# Reading a nanobody interface on MutS

The target is the DNA mismatch repair protein MutS from Spirochaetota, possibly a single domain of it. The site combines a helical face bearing acidic and hydrophobic side chains with neighbouring strands and loops.

Target sequence: MRFSSSGRVRVDEPGVFRIEPGEELDLHHFSPRDAKNLVVDFIDDARAKGLARVRIVHGRGRSVLKSITLAALAAHPAVLSFHDDKANWGATIVHINIDK

Starting nanobody: QVQLVESGGGLVQAGGSLTLSCVASGRTFGLTVMGWFRQAPGKEREFVAAIYLRIGITNYADSVKGRFTISRDDAKNTVYLQMNSLKPEETAVYYCAAADFASRFDSPESYDYWGQGTQVTVSS

Here is the predicted structure of the unmutated complex.
């Protein structure tokens, strides 16, 4: 909790998660054949940087990109869990084990 | 910080070739992607090509596929853009860009570091 010069308390909204640069991978413009390797590389990089939560944009529904992404996440040893992004069903939120 | 320095620009006739280089220096160990953008007078900066440094995946704008090739030399922290069969409309300042990780390879907003640019002029 931090006080401003006016004495007002500034807080982030509870439950609102912000995605910083480097915390999101957007697969829309990649070939589906590259998607698995990109997802794995992104998760490995995020883990190395200590990022416990990231977002992957792949498209809504039963898209090829979504299928490949979810399979890669399910198989990745550092992934604790993943779920649809409530604000964008074309994206997945990923929780990463950053303990080592 | 990361500094990017482009070179290899110049004047070339339509149908000719040029190779651009981009040397990265500073704290480069965290970079995962480097790319090229270009900006013609009065236009917005547009994507040309990108390479994901650890996995070698490359991406190109549709307008340059088959004519341009992006490659890297990890030992020199250098990325190259070989441009063949150049067209007059490809006259622009070409910028090198790099990021810790680009959310979208084709979006300038996804890149953290930029070079000063190198002029490419293609005469008809």

All structures and binding outcomes here come from computation, not experiment. Residues are numbered sequentially along each chain, not by an antibody scheme. Every edit is to the binder, and each trial is compared with the template, the best design so far.

## CDR3 and CDR2 contacts

Trial 1. In CDR3, binder F101 rests against target L25 and F42, and binder F105 against target H29 and F30. What follows from F101→Q with F105→Y?

Prediction: Affinity is lower, and no reliable pose emerges. Added polarity may suit these hydrophobic contacts poorly, though either edit could be responsible.

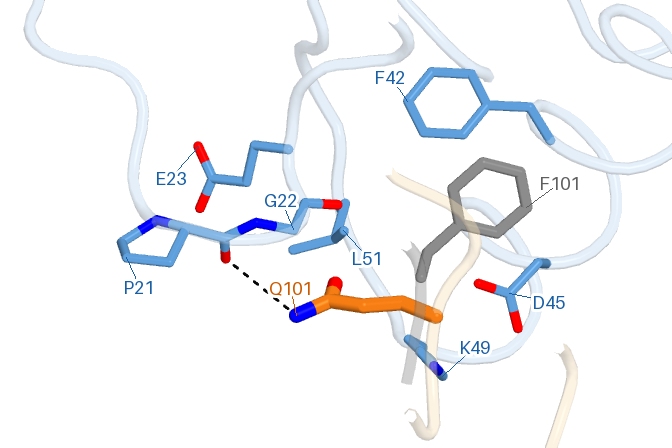
F101→Q near target F42, D45 and K49, with the old side chain gray, the new one orange and target residues blue. The close-ups each come from a single predicted structure, whose polar contacts are dashed; the text follows the consensus of the predictions, so the two can differ.

Trial 2. Binder S103 touches target E24 and pairs backbones with target D26. How does S103→A fare alongside F101→G, which removes the ring beside target L25 and F42?

Prediction: The pair lowers predicted affinity and leaves the pose uncertain. Alanine can still make backbone bonds, so the missing ring is the likelier cause.

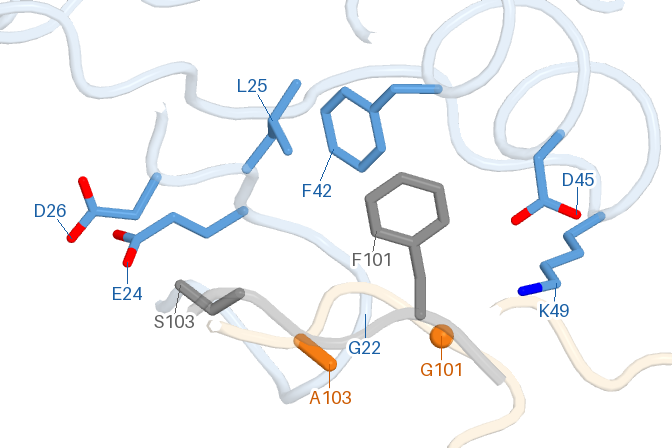
F101→G and S103→A, overlaid on the template pose near target E24, D26 and F42.

Trial 3. In CDR2, binder R54 forms salt bridges with target D41 and D45, I55 meets target L38 and D41, and N59 meets target F30. What do R54→S, I55→V and N59→R do?

Prediction: Predicted affinity falls, without a dependable pose. Losing a positive charge beside the acidic helix is a plausible but untested explanation.

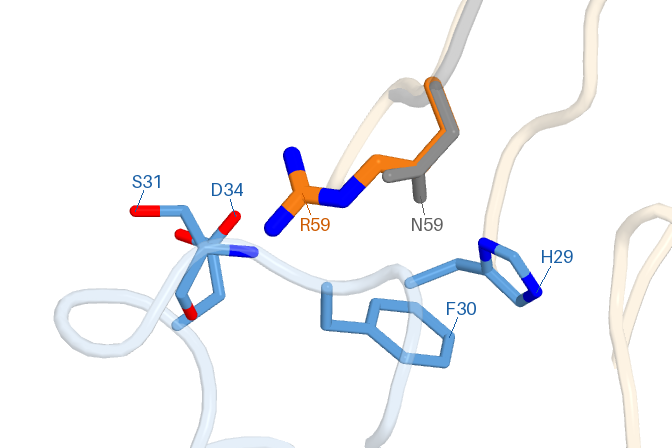
N59→R, overlaid on the template pose near target H29, F30 and D34.

Trial 4. Binder Y52 lies against target F30 and L38. Binder R104 makes a salt bridge to target D26 and a hydrogen bond to target H29, which binder D106 grazes. What about Y52→M, R104→Y and D106→E?

Prediction: Affinity is again lower, and the binder's placement is unclear. The effects of these edits cannot be separated.

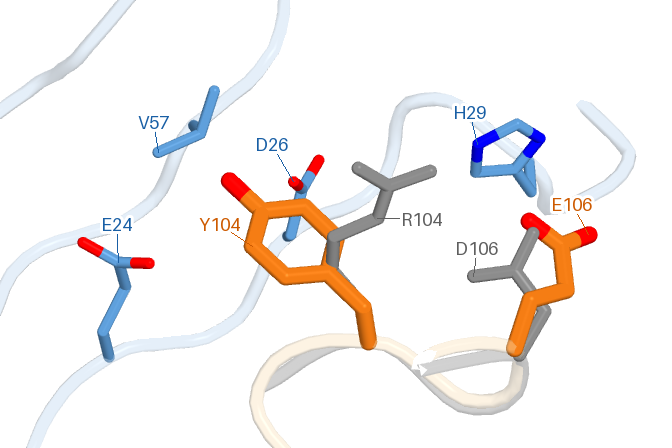
R104→Y and D106→E, overlaid on the template pose near target D26 and H29.

## Along CDR3

Trial 5. Binder D100 hydrogen-bonds to target K49 through its backbone. What does D100→L change?

Prediction: Affinity is about the same, so the template stays. Leucine keeps the bond, suggesting that the side chain matters little. Nearby, binder F101 trades target L25 and F42 for G22 and K49.

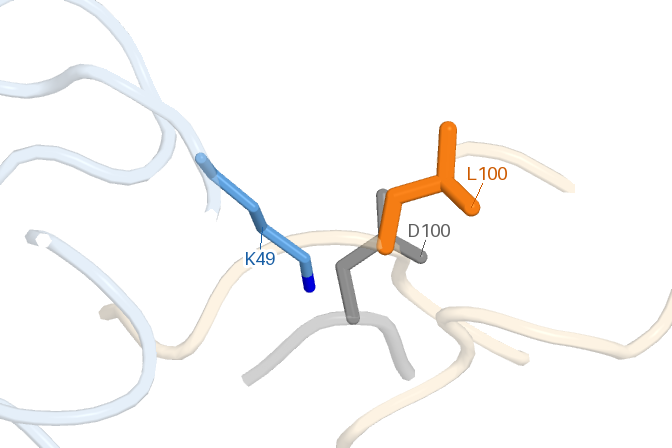
D100→L beside target K49.

Trial 6. Binder S103 sits along the target strand at E24 and D26. What happens with S103→R?

Prediction: This edit alone gives lower predicted affinity and no convincing pose. Despite the acidic neighbours, arginine may be too bulky where the backbones meet.

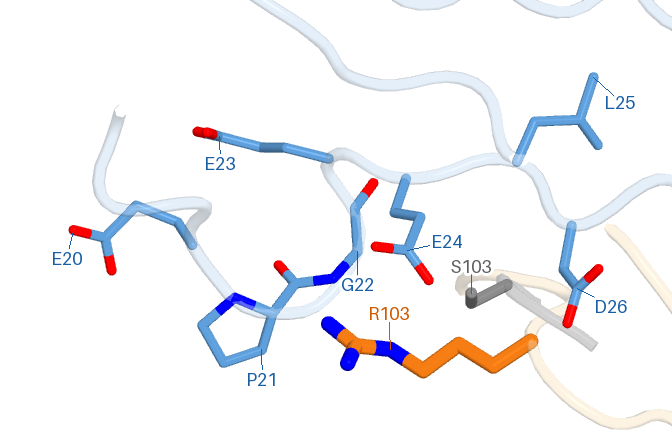
S103→R near target E23, E24 and D26.

Trial 7. Binder I55 contacts target L38 and D41, F105 contacts target H29 and F30, and D106 skims target H29. How do I55→N, F105→K and D106→L fare?

Prediction: Modelled affinity is lower, with no settled pose. Polar replacements at binder 55 and 105 may weaken hydrophobic packing.

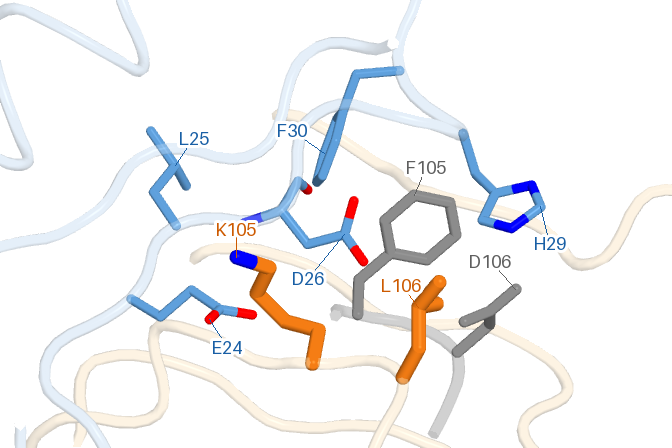
F105→K and D106→L near target D26, H29 and F30.

## Across the binding loops

Trial 8. Binder T32, in CDR1, only brushes target D45, while R104 bonds to target D26 and H29. What comes of T32→S with R104→S?

Prediction: Predicted affinity is higher, and this becomes the template. Binder S32 hydrogen-bonds to target D45 and K49, S104 has no persistent contact, and F101 shifts from target L25 toward E23 and D45. The smaller side chains may let the loops settle differently, offsetting the lost salt bridge.

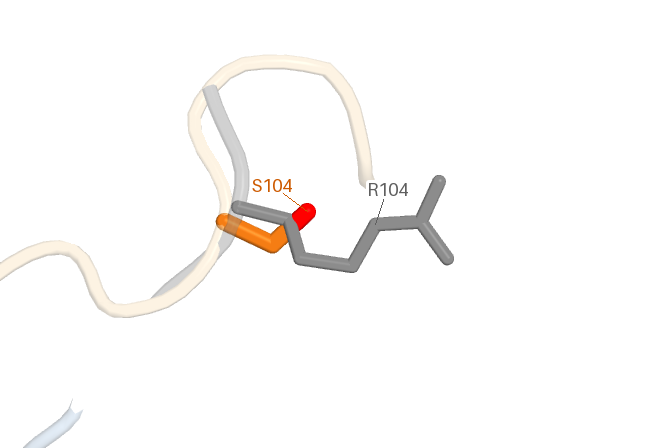
R104→S, with the old binder overlaid on the new pose and no target residue near enough to draw.

Trial 9. Binder Y52 contacts target F30 and L38, and N59 contacts target F30 and the H29 backbone. Binder F101 lies among target E23, F42, D45, A46 and L51. What do Y52→D, N59→D and F101→Y yield?

Prediction: Affinity is much lower, and no trustworthy pose appears. Aspartates seem ill suited to a hydrophobic patch with acidic surroundings, but the tyrosine may also contribute.

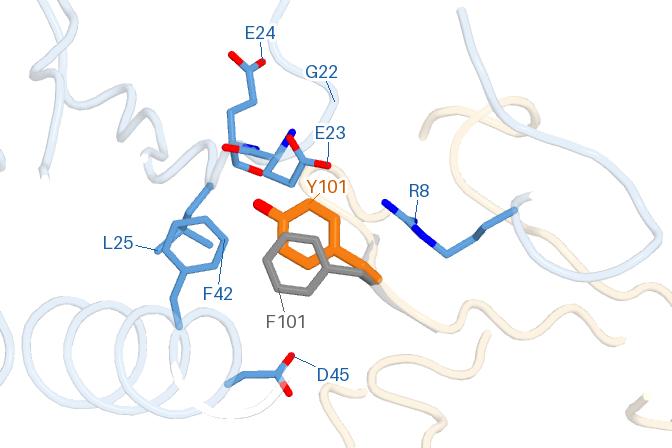
F101→Y, overlaid on the template pose near target E23, F42 and D45.

Trial 10. Binder D106 makes only glancing contact with target H29. What is the effect of D106→N?

Prediction: Computed affinity rises, and the edit is carried forward. Asparagine still only grazes target H29, while binder S103 gains contact with target G22. Contacts explain little here; removing negative charge near an acidic target may help.

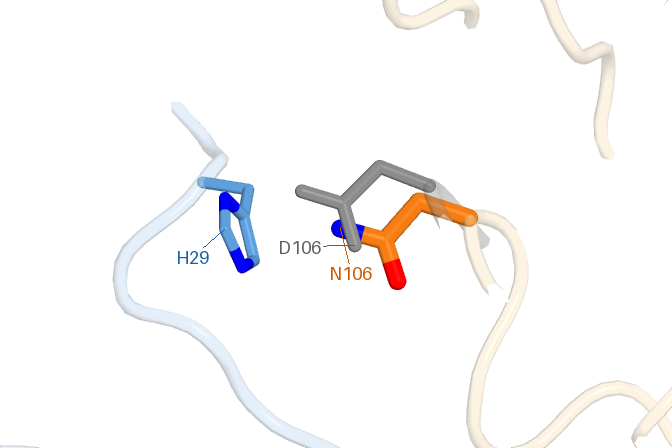
D106→N beside target H29.

Trial 11. Binder I57 covers target F30, D34 and L38, A99 has no stable contact, and A102 just reaches target D45. What follows from I57→V, A99→K and A102→S?

Prediction: Predicted affinity is much higher, and all three edits enter the template. Binder V57 keeps the same partners, and K99 remains without steady contact. Binder S102 hydrogen-bonds to target D45 through side chain and backbone, and S104 now bonds to the backbone of target E24 and D26. This network may explain the gain, though no edit is tested alone.

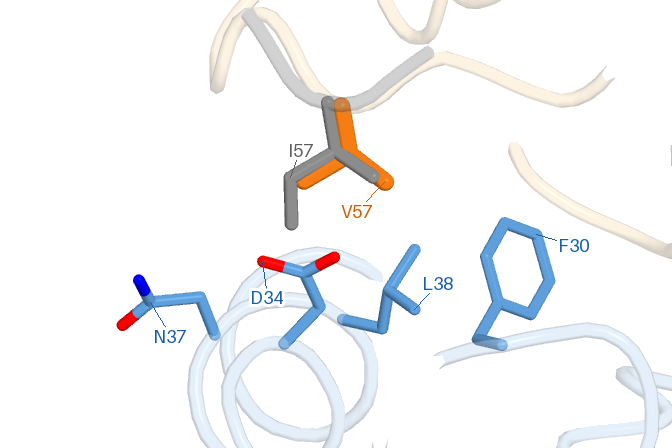
I57→V near target F30, D34 and L38.

## The helical face and its neighbouring loop

Trial 12. Binder S32 bonds to target D45 and K49, F101 nestles among target F42, D45, A46 and L51, and F105 meets target H29 and F30. How do S32→N, F101→T and F105→S fare?

Prediction: Affinity is much lower. Binder N32 keeps only target D45, T101 touches target G22 instead, and S105 loses steady contact. Giving up both hydrophobic rings probably costs heavily.

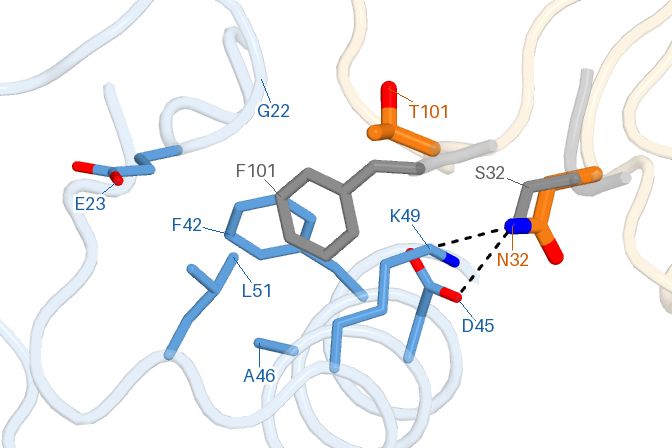
F101→T and S32→N near target G22, F42, D45 and K49.

Trial 13. Binder I55 touches target N37, L38 and D41, and F101 occupies the pocket beside target F42. What about I55→T with F101→Y?

Prediction: The pair leaves predicted affinity much lower. Binder T55 loses target L38, and Y101 contacts target K49 and L51 but not F42. The added hydroxyl may not fit the pocket, although the threonine could share the blame.

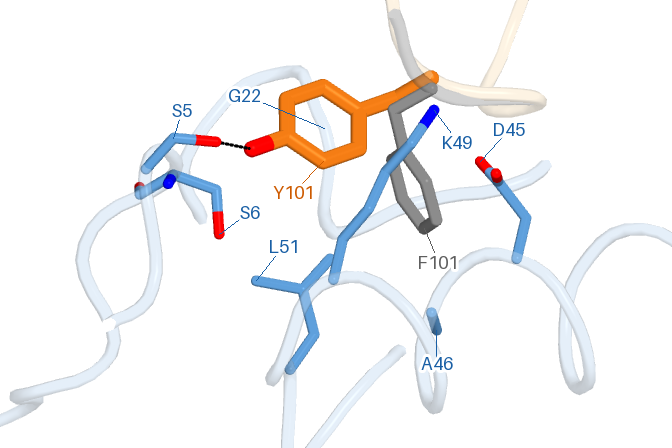
F101→Y near target A46, K49 and L51.

Trial 14. Binder V57 lies on target F30, D34 and L38, and F101 on target F42, D45, A46 and L51. What results from V57→K with F101→N?

Prediction: Modelled affinity drops sharply. Binder K57 gains a salt bridge to target D34 but loses L38. Binder N101 bonds to the target G22 backbone and leaves F42, A46 and L51. The polar gains apparently cannot replace hydrophobic packing.

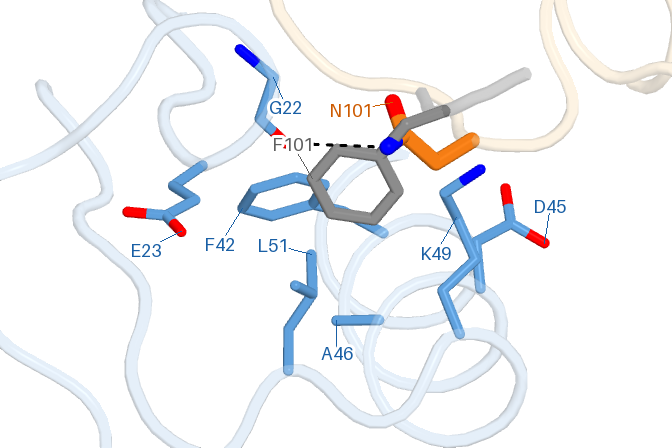
F101→N near target G22, D45 and K49.

Trial 15. With binder F101 seated against target F42, D45, A46 and L51, what does F101→G do alone?

Prediction: Predicted affinity is much lower. Glycine only skims target D45 and K49, and binder G30 and S32 lose their bonds to target K49. The ring seems both to fill the pocket and to steady neighbouring contacts.

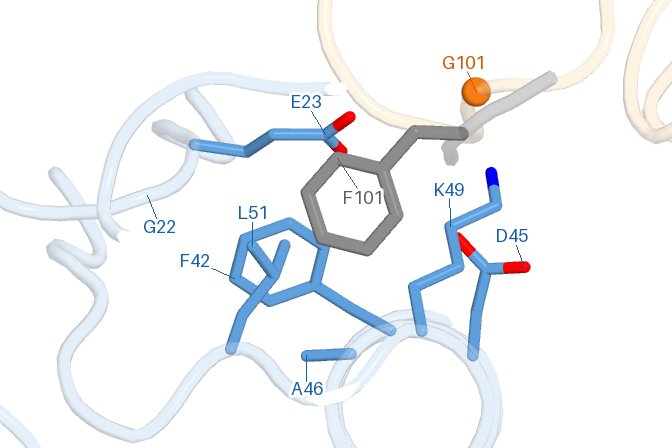
F101→G near target F42, D45 and K49.

Trial 16. Binder F105 leans on target H29 and F30. How does F105→L compare?

Prediction: Affinity is essentially unchanged, and the template stays. Leucine keeps target F30 but loses H29, and binder N59 loses its bond to that histidine's backbone. Hydrophobic contact with target F30 may be enough.

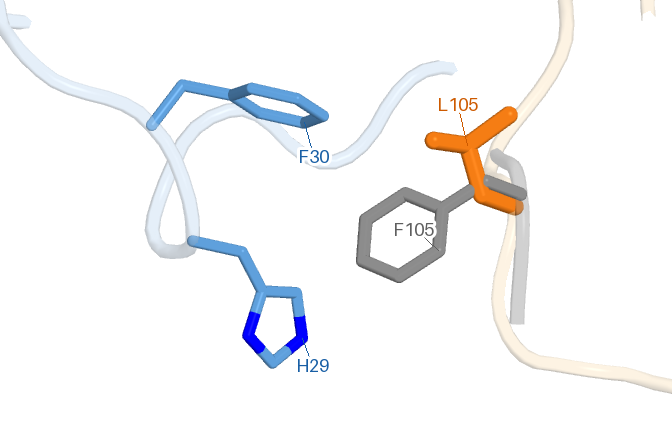
F105→L beside target H29 and F30.

## The whole interface

The best design comes from trial 11 and carries T32→S, I57→V, A99→K, A102→S, R104→S and D106→N. Its predicted affinity is much higher than the starting nanobody's, and its interface is modelled with confidence.

Final sequence: QVQLVESGGGLVQAGGSLTLSCVASGRTFGLSVMGWFRQAPGKEREFVAAIYLRIGVTNYADSVKGRFTISRDDAKNTVYLQMNSLKPEETAVYYCAAKDFSSSFNSPESYDYWGQGTQVTVSS

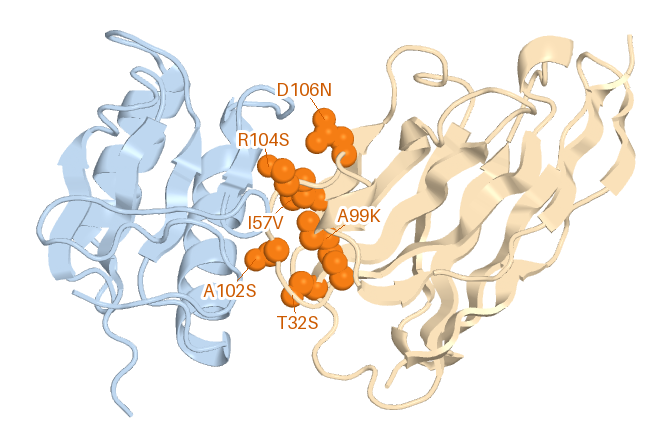
The final complex, with the target pale blue, the binder pale orange and changed side chains as orange spheres.

The predictions favor phenylalanine at binder 101, against target F42, A46 and L51; every trial replacing it lowers predicted affinity. They also favor hydrophobic cover for target F30 and L38, from binder Y52, I55, V57 and phenylalanine or leucine at 105, though the CDR2 evidence comes only from combined edits.

Polar contacts complete the favored interface: binder R54 pairs with target D41 and D45, serines at binder 32 and 102 bond to target D45, and serines at 103 and 104 follow the target backbone around G22 to D26. Binder 100 tolerates leucine, and neutral asparagine is preferred to aspartate at 106. The predictions argue against arginine at binder 103, added acidic residues in CDR2, and trading hydrophobic packing for polar contacts.